The PoNi C-terminal domain-containing protein presented a mixed chemical problem: a site where exposed aromatic rings lay among lysines, aspartates and open loop backbone. A binder had to cover the nonpolar surface while accommodating the polar groups around it. All structures and effects described here came from computational prediction, and none was confirmed by experiment.

Target sequence: MRDTLKPKEYFDQYIQKTSEGIQKFENGLSEGKYQADKILFIKDYILQKKIGIIIAKYSKGDPLNDIKQEFDSTVELFCEAWDDSVYDSNIIYASLAYLLGLEADKLKSIKDKLQNADNYDSLLEFILTGNKDNFDASKISFPKPYKNLVKSIEAEDREPFLKYLKGWYKGSKGSAWYGTHELENKYCYNGYWSFESAAVAKRLGLNDSDLQNEQYYPYDLVHFN

Starting minibinder, 63 residues: SRKQQMIEKFLSMQEVFRKKMETEEAYQKNKEEIEMFVDSILSTGQKPEELPEEIREVLEKAK

In silico complex, binder last:
Amino acid sequence: MRDTLKPKEYFDQYIQKTSEGIQKFENGLSEGKYQADKILFIKDYILQKKIGIIIAKYSKGDPLNDIKQEFDSTVELFCEAWDDSVYDSNIIYASLAYLLGLEADKLKSIKDKLQNADNYDSLLEFILTGNKDNFDASKISFPKPYKNLVKSIEAEDREPFLKYLKGWYKGSKGSAWYGTHELENKYCYNGYWSFESAAVAKRLGLNDSDLQNEQYYPYDLVHFN
Amino acid sequence: SRKQQMIEKFLSMQEVFRKKMETEEAYQKNKEEIEMFVDSILSTGQKPEELPEEIREVLEKAK
């Protein structure tokens, strides 16, 4: 178990219920059940639920090679149907893609889907490419919640990174997933992980040897080969 | 806020789904897509009283 807030049975039930929903809509797609103008919406929904399952499997303690294989299988659907209007979802997907060791051509495909002249974010770009030369702190979609993470990139410095990570949950109060672990009779909590912290730590090569038990730091992903 | 992006996504979609719920015929034809939209809203973990009125109306009609 990697998660400390819910037991294994919670994540088993989350995965079972979410998988049943996915199967229902996948069957409907294959049967031609849905109107043509809703196909991309349905595919985006399925994909979002698949990412929720991947996060829940990480929280449950599943082997990272299995999680990587499952995540890798989503990239084609992502390029086809991902709705990029929600930054929280974009940074989670981009960070997981890098941390799970997806190949450079797939990271480029993800970048091309998420980034263009009208929708550019320098933090997402750095996570997906590792290229610091063009990093521009003025092109951060949400500068306040990411301030110290951005400082850690600019300076290649562990101190602002640790400040970001220490304040991560509290600083995430503006995110849709905040507080979902407290909801009764719902399976919407899949785990609280600062995947962007892990991605930045790995990109910069920061020393994280003291963060193995840090609550929101997905240590195993940073050290996945 | 980042949660406001999620709320704005639902607001951009709610009128289409509310219209599909105006008659029993439209509702039954679109039942699974309506269920999917309702599940997307409920999966955010937002308390019903914190959601915009337009979104709360969709949840009420879909009971």

The binder met the site with two helices. Each design was compared with the working design, meaning the best one up to that point.

The first design changed G to N at position 45, in the binder loop after helix 2, where the glycine had grazed target T180, L183 and C188. Computed binding went down sharply. The asparagine only brushed target W177, the binder shifted, and binder R2 lost its hydrogen bonds to target Y146 and G174. The loop may have needed glycine's small size or backbone freedom.

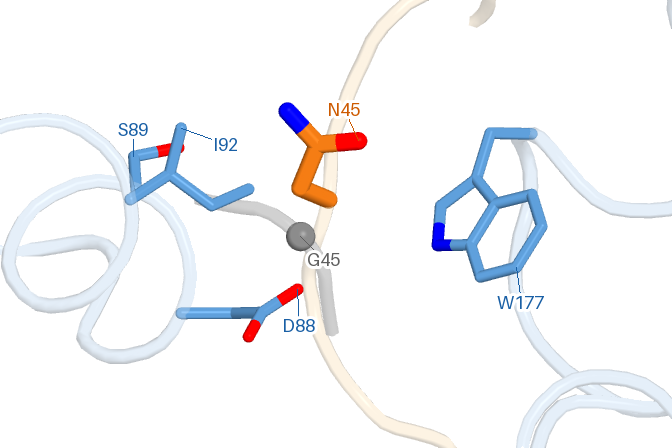
G to N at position 45 near target D88, S89, I92 and W177, with the old binder laid onto the new pose (old side chain gray, new one orange, target residues blue). These views use one predicted model apiece and draw its polar contacts as dashes; the description keeps to bonds found in a majority of the models.

In helix 1, K to A at position 20 removed a lysine that had hydrogen-bonded to target Q35. Predicted affinity rose greatly, and this became the working design. The alanine made no lasting contact, but binder E33 now bonded to the backbone of target Q35, binder N30 bonded to target K38, and binder K9 rested against target V86. Removing a long, positive side chain near target K38 probably let helix 2 settle more favorably.

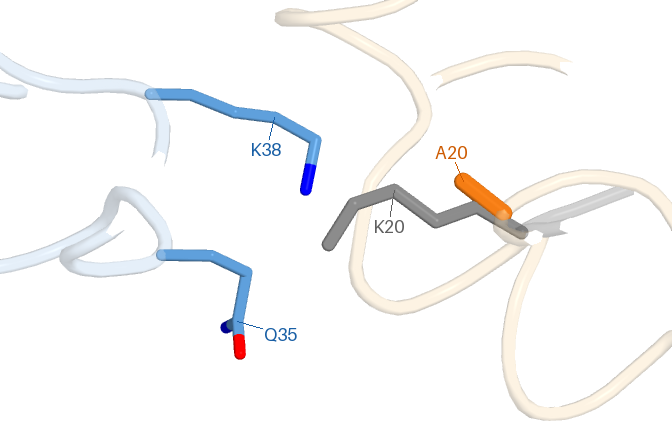
K to A at position 20, with target Q35 and K38.

On this new background, G to N at position 45 replaced a glycine whose backbone now hydrogen-bonded to that of target A176. The predicted effect was strongly negative, and the binder could not be placed reliably. Both results at this position suggested a close approach to the target that suited glycine.

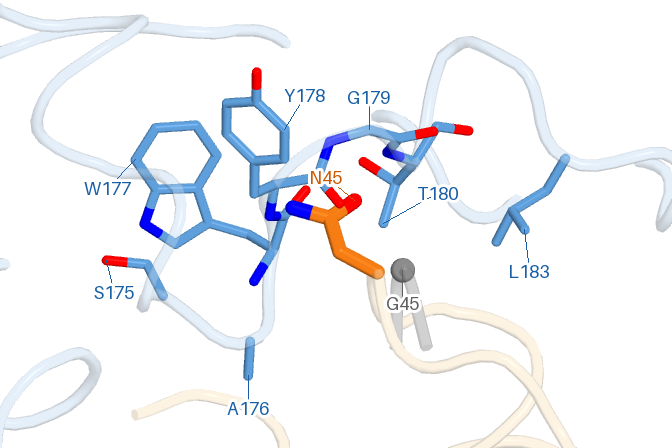
G to N at position 45, overlaid on the earlier pose beside target S175 through T180 and L183.

The next mutation was N to W at position 30, in helix 2, where the asparagine had bonded to target K38. Computed binding went far down. No dependable arrangement of the complex emerged, so the cause was uncertain, but a bulky indole plausibly could not stand in for a small amide at this polar spot.

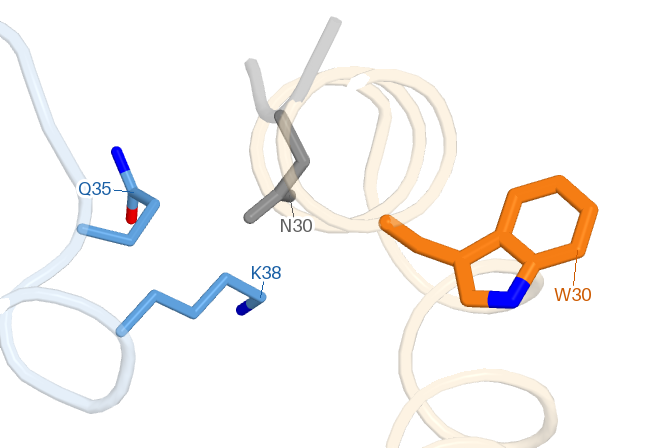
N to W at position 30, overlaid on the earlier pose with target Q35 and K38.

Further along helix 2, D to I at position 39 replaced an aspartate that had lain against target Y45, hydrogen-bonded to it and formed a salt bridge with target K49. The mutation was predicted to weaken binding severely and left the binder's position unresolved. An isoleucine side chain can make neither polar interaction, which likely explained the loss.

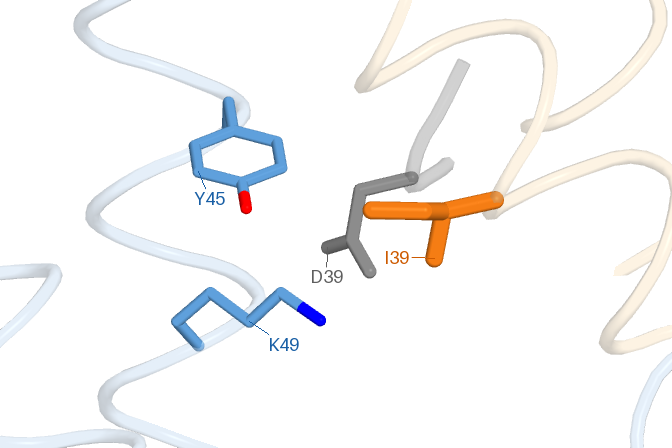
D to I at position 39, overlaid on the earlier pose with target Y45 and K49.

Another design changed Q to Y at position 5, in helix 1. The glutamine had sat against target V86 and F142 while bonding to the backbone of target Y87. Predicted affinity fell steeply, and no convincing complex was modelled. The rigid ring probably could not fit the same space and still reach that backbone.

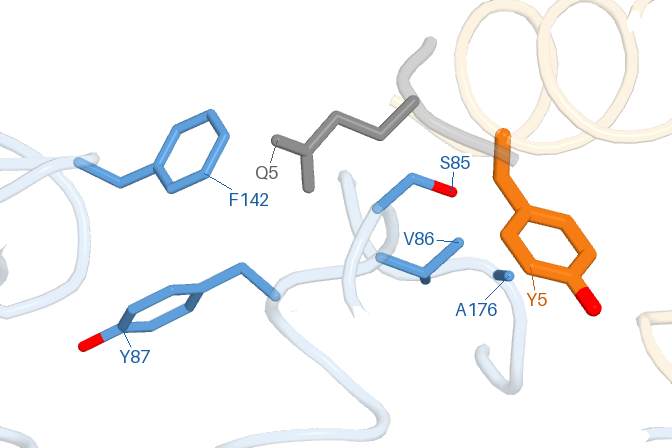
Q to Y at position 5, overlaid on the earlier pose with target S85, V86, Y87, F142 and A176.

The mutation E to D at position 32 shortened a helix 2 glutamate that had touched target K24, K33 and Y34, with a salt bridge to K33 and a hydrogen bond to Y34. Computed binding was essentially unchanged, and the working design kept glutamate. The aspartate lost the tyrosine but paired with both lysines, so the extra salt bridge may have offset the shorter reach.

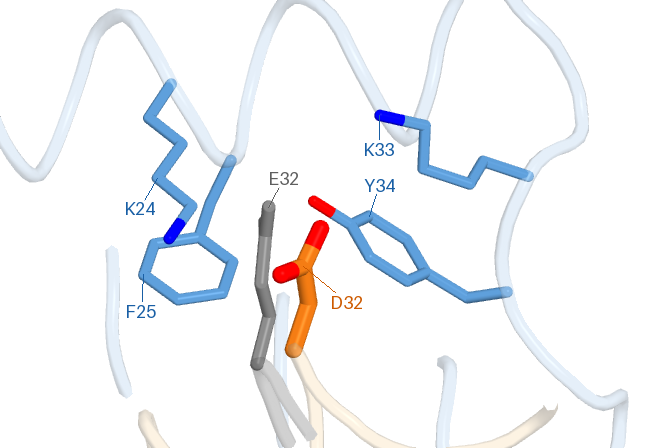
E to D at position 32, with target K24, F25, K33 and Y34.

At the start of helix 1, R to V at position 2 replaced an arginine that had lain along target F142 and P145, paired with target D88, and bonded to target Y146 and the G171 backbone. The predicted effect was negative. Valine touched target D88, F142 and S175, but its nonpolar contact apparently could not make up for the guanidinium's salt bridge and hydrogen bonds.

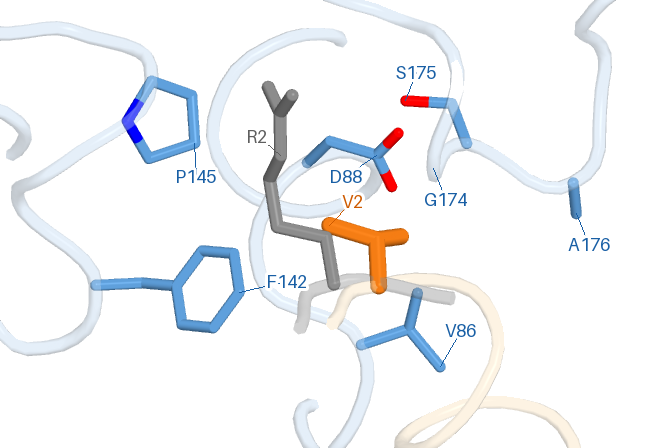
R to V at position 2, with target residues including D88, F142, P145 and S175.

Two turns along, K to Y at position 9 replaced a lysine that had formed salt bridges with target D44 and D83 and touched target V86. Computed binding went down by a wide margin. The tyrosine lay against target F41 instead, and binder R2 lost contacts with target D88, Y146 and G171. The charge pairing had probably helped to hold helix 1 in register.

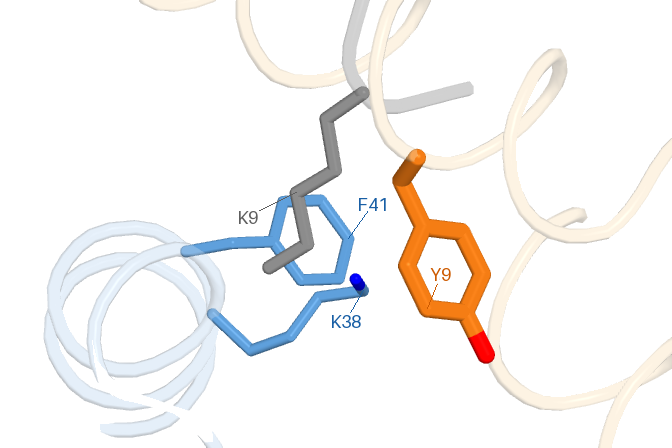
K to Y at position 9, with the old binder laid onto the new pose beside target K38 and F41.

The design with E to I at position 32 returned to the glutamate that contacted target K24, K33 and Y34. Predicted affinity fell greatly. Isoleucine rested on target F25 and Y34 without engaging either lysine, and binder Q5 and M6 lost touch with target V86. Since aspartate had been tolerated, negative charge seemed to matter more here than exact length.

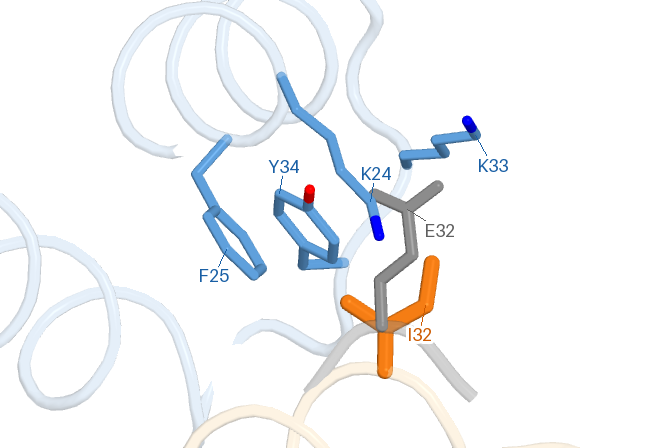
E to I at position 32, with target K24, F25, K33 and Y34.

Next came K to L at position 3, in helix 1. The lysine had leaned on target loop residues G174 and S175, with a backbone hydrogen bond to G174. The mutation was predicted to weaken binding greatly. Leucine kept the backbone bond and moved its contact to target A176, a modest change that did not explain so large an effect.

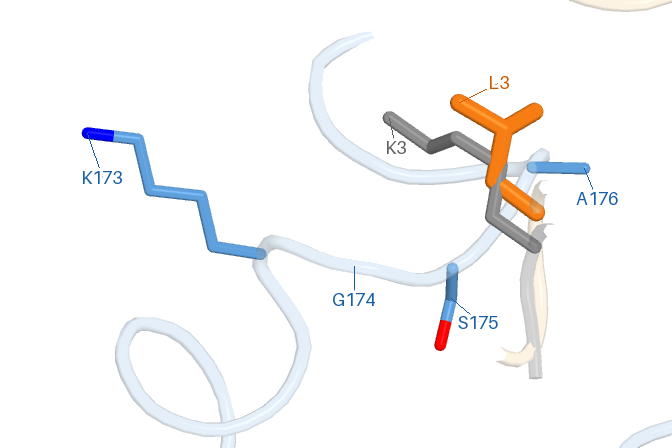
K to L at position 3, with target K173, G174, S175 and A176.

With K to S at position 9, a small polar residue replaced the lysine that bridged target D44 and D83. The predicted effect was strongly negative, and the binder found no well-defined placement. Serine and tyrosine differ widely in size but are both neutral, which pointed to a need for positive charge within reach of these aspartates.

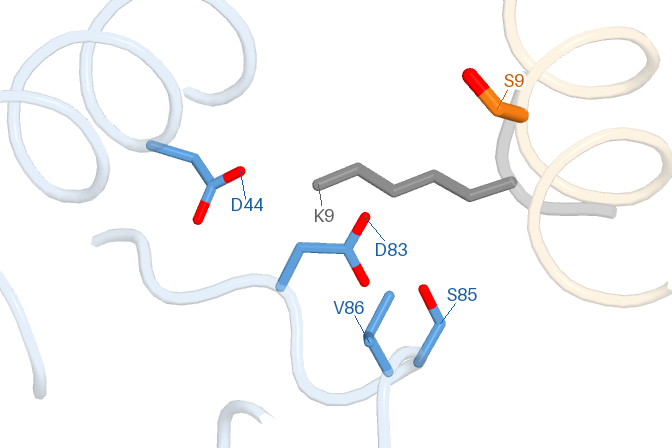
K to S at position 9, with target D44, D83, S85 and V86.

In helix 2, E to D at position 33 shortened a glutamate that had touched target Y34 and K38 and bonded to the backbone of target Q35. Computed binding went down sharply. The aspartate kept both neighbors and even formed a salt bridge with K38, but the backbone bond disappeared and binder E32 no longer rested on Y34. Glutamate's extra methylene was probably needed to reach that backbone.

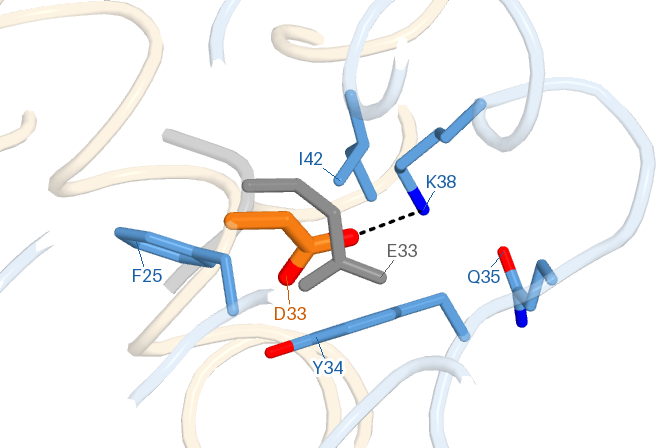
E to D at position 33, with target F25, Y34, Q35, K38 and I42.

The mutation S to R at position 12 lengthened a helix 1 residue that had made no consistent target contact. It was predicted to strengthen binding and joined A20 in the working design. The arginine hydrogen-bonded to target S85. Binder V16 also took over from binder F37 against target F41, while binder M6 left target V86. The long side chain likely helped by spanning a gap that serine could not, and nearby target D83 may have favored its charge.

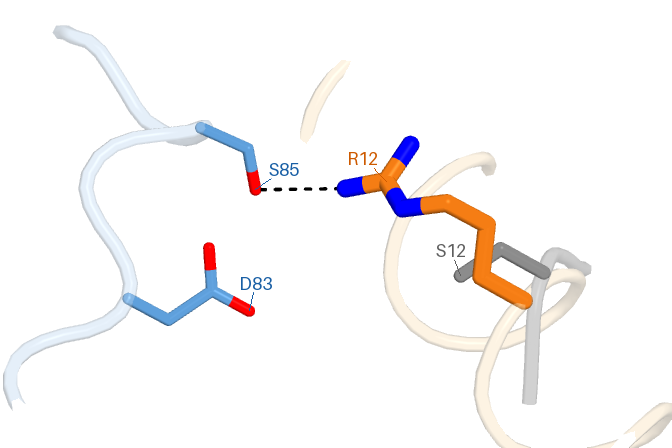
S to R at position 12, with target D83 and S85.

Then E to D at position 35 shortened the helix 2 glutamate that had formed a salt bridge with target K24. Predicted affinity fell. The aspartate held no steady contact, and binder R2 lost its bond to target Y146, although binder R12 gained a salt bridge with target D83. The shorter acid presumably could not reach the lysine.

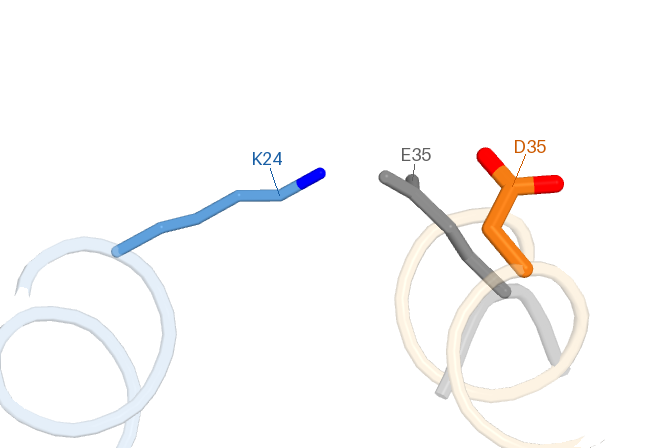
E to D at position 35, with target K24.

The design with Q to I at position 5 replaced the glutamine that touched target V86 and F142 and bonded to the target Y87 backbone. Computed binding went down. Isoleucine preserved both nonpolar contacts but lost the hydrogen bond, and binder K3 lost its backbone bond to target G174. Together with the tyrosine result, this suggested that the site preferred a slim side chain with a polar tip.

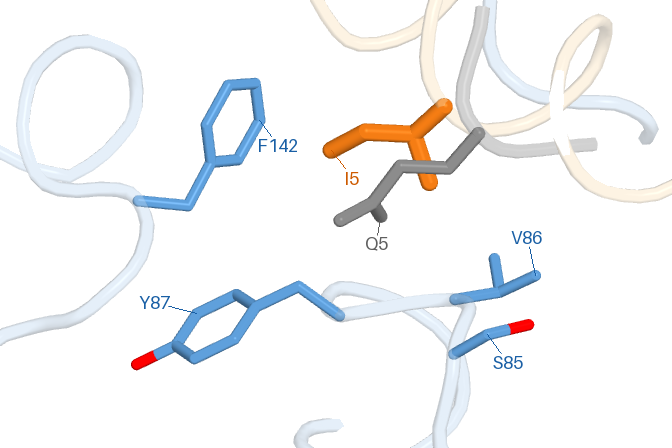
Q to I at position 5, with target S85, V86, Y87 and F142.

The best design overall carried K to A at position 20 and S to R at position 12. Its computed binding was far stronger than that of the start, and its interface was modelled with confidence.

Final sequence: SRKQQMIEKFLRMQEVFRKAMETEEAYQKNKEEIEMFVDSILSTGQKPEELPEEIREVLEKAK

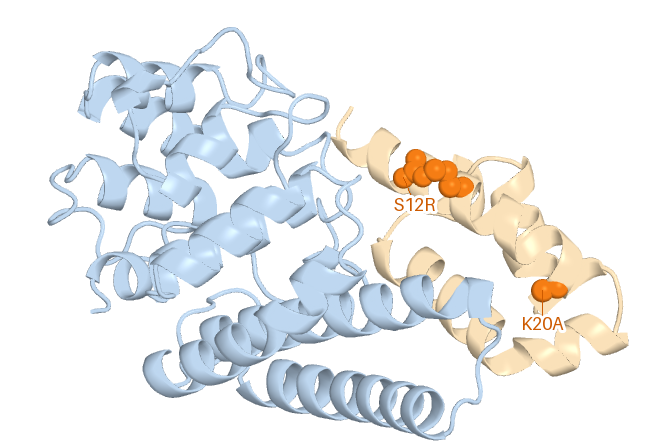
The final complex, with the target pale blue, the binder pale orange, and binder R12 and A20 as orange spheres.

On helix 1, the predictions favored long, positive side chains facing the target's acidic region: R2 at target D88, K9 near target D44 and D83, and R12 reaching target S85. They also favored glutamine at position 5 for its bond to the target backbone, lysine over leucine at position 3, and a small, neutral residue at position 20.

On helix 2, they favored acids facing the target's lysines. Either acid served at position 32, positions 33 and 35 preferred the length of glutamate, and binder D39 suited target Y45 and K49. Between the charged regions, binder M13, V16, F17 and M36 covered target F41, although none of the four was varied. The changes to avoid, by these predictions, were trading a salt bridge or a bond to the target backbone for nonpolar contact, putting large rings at positions 5, 9 or 30, and replacing the loop glycine at position 45 with asparagine.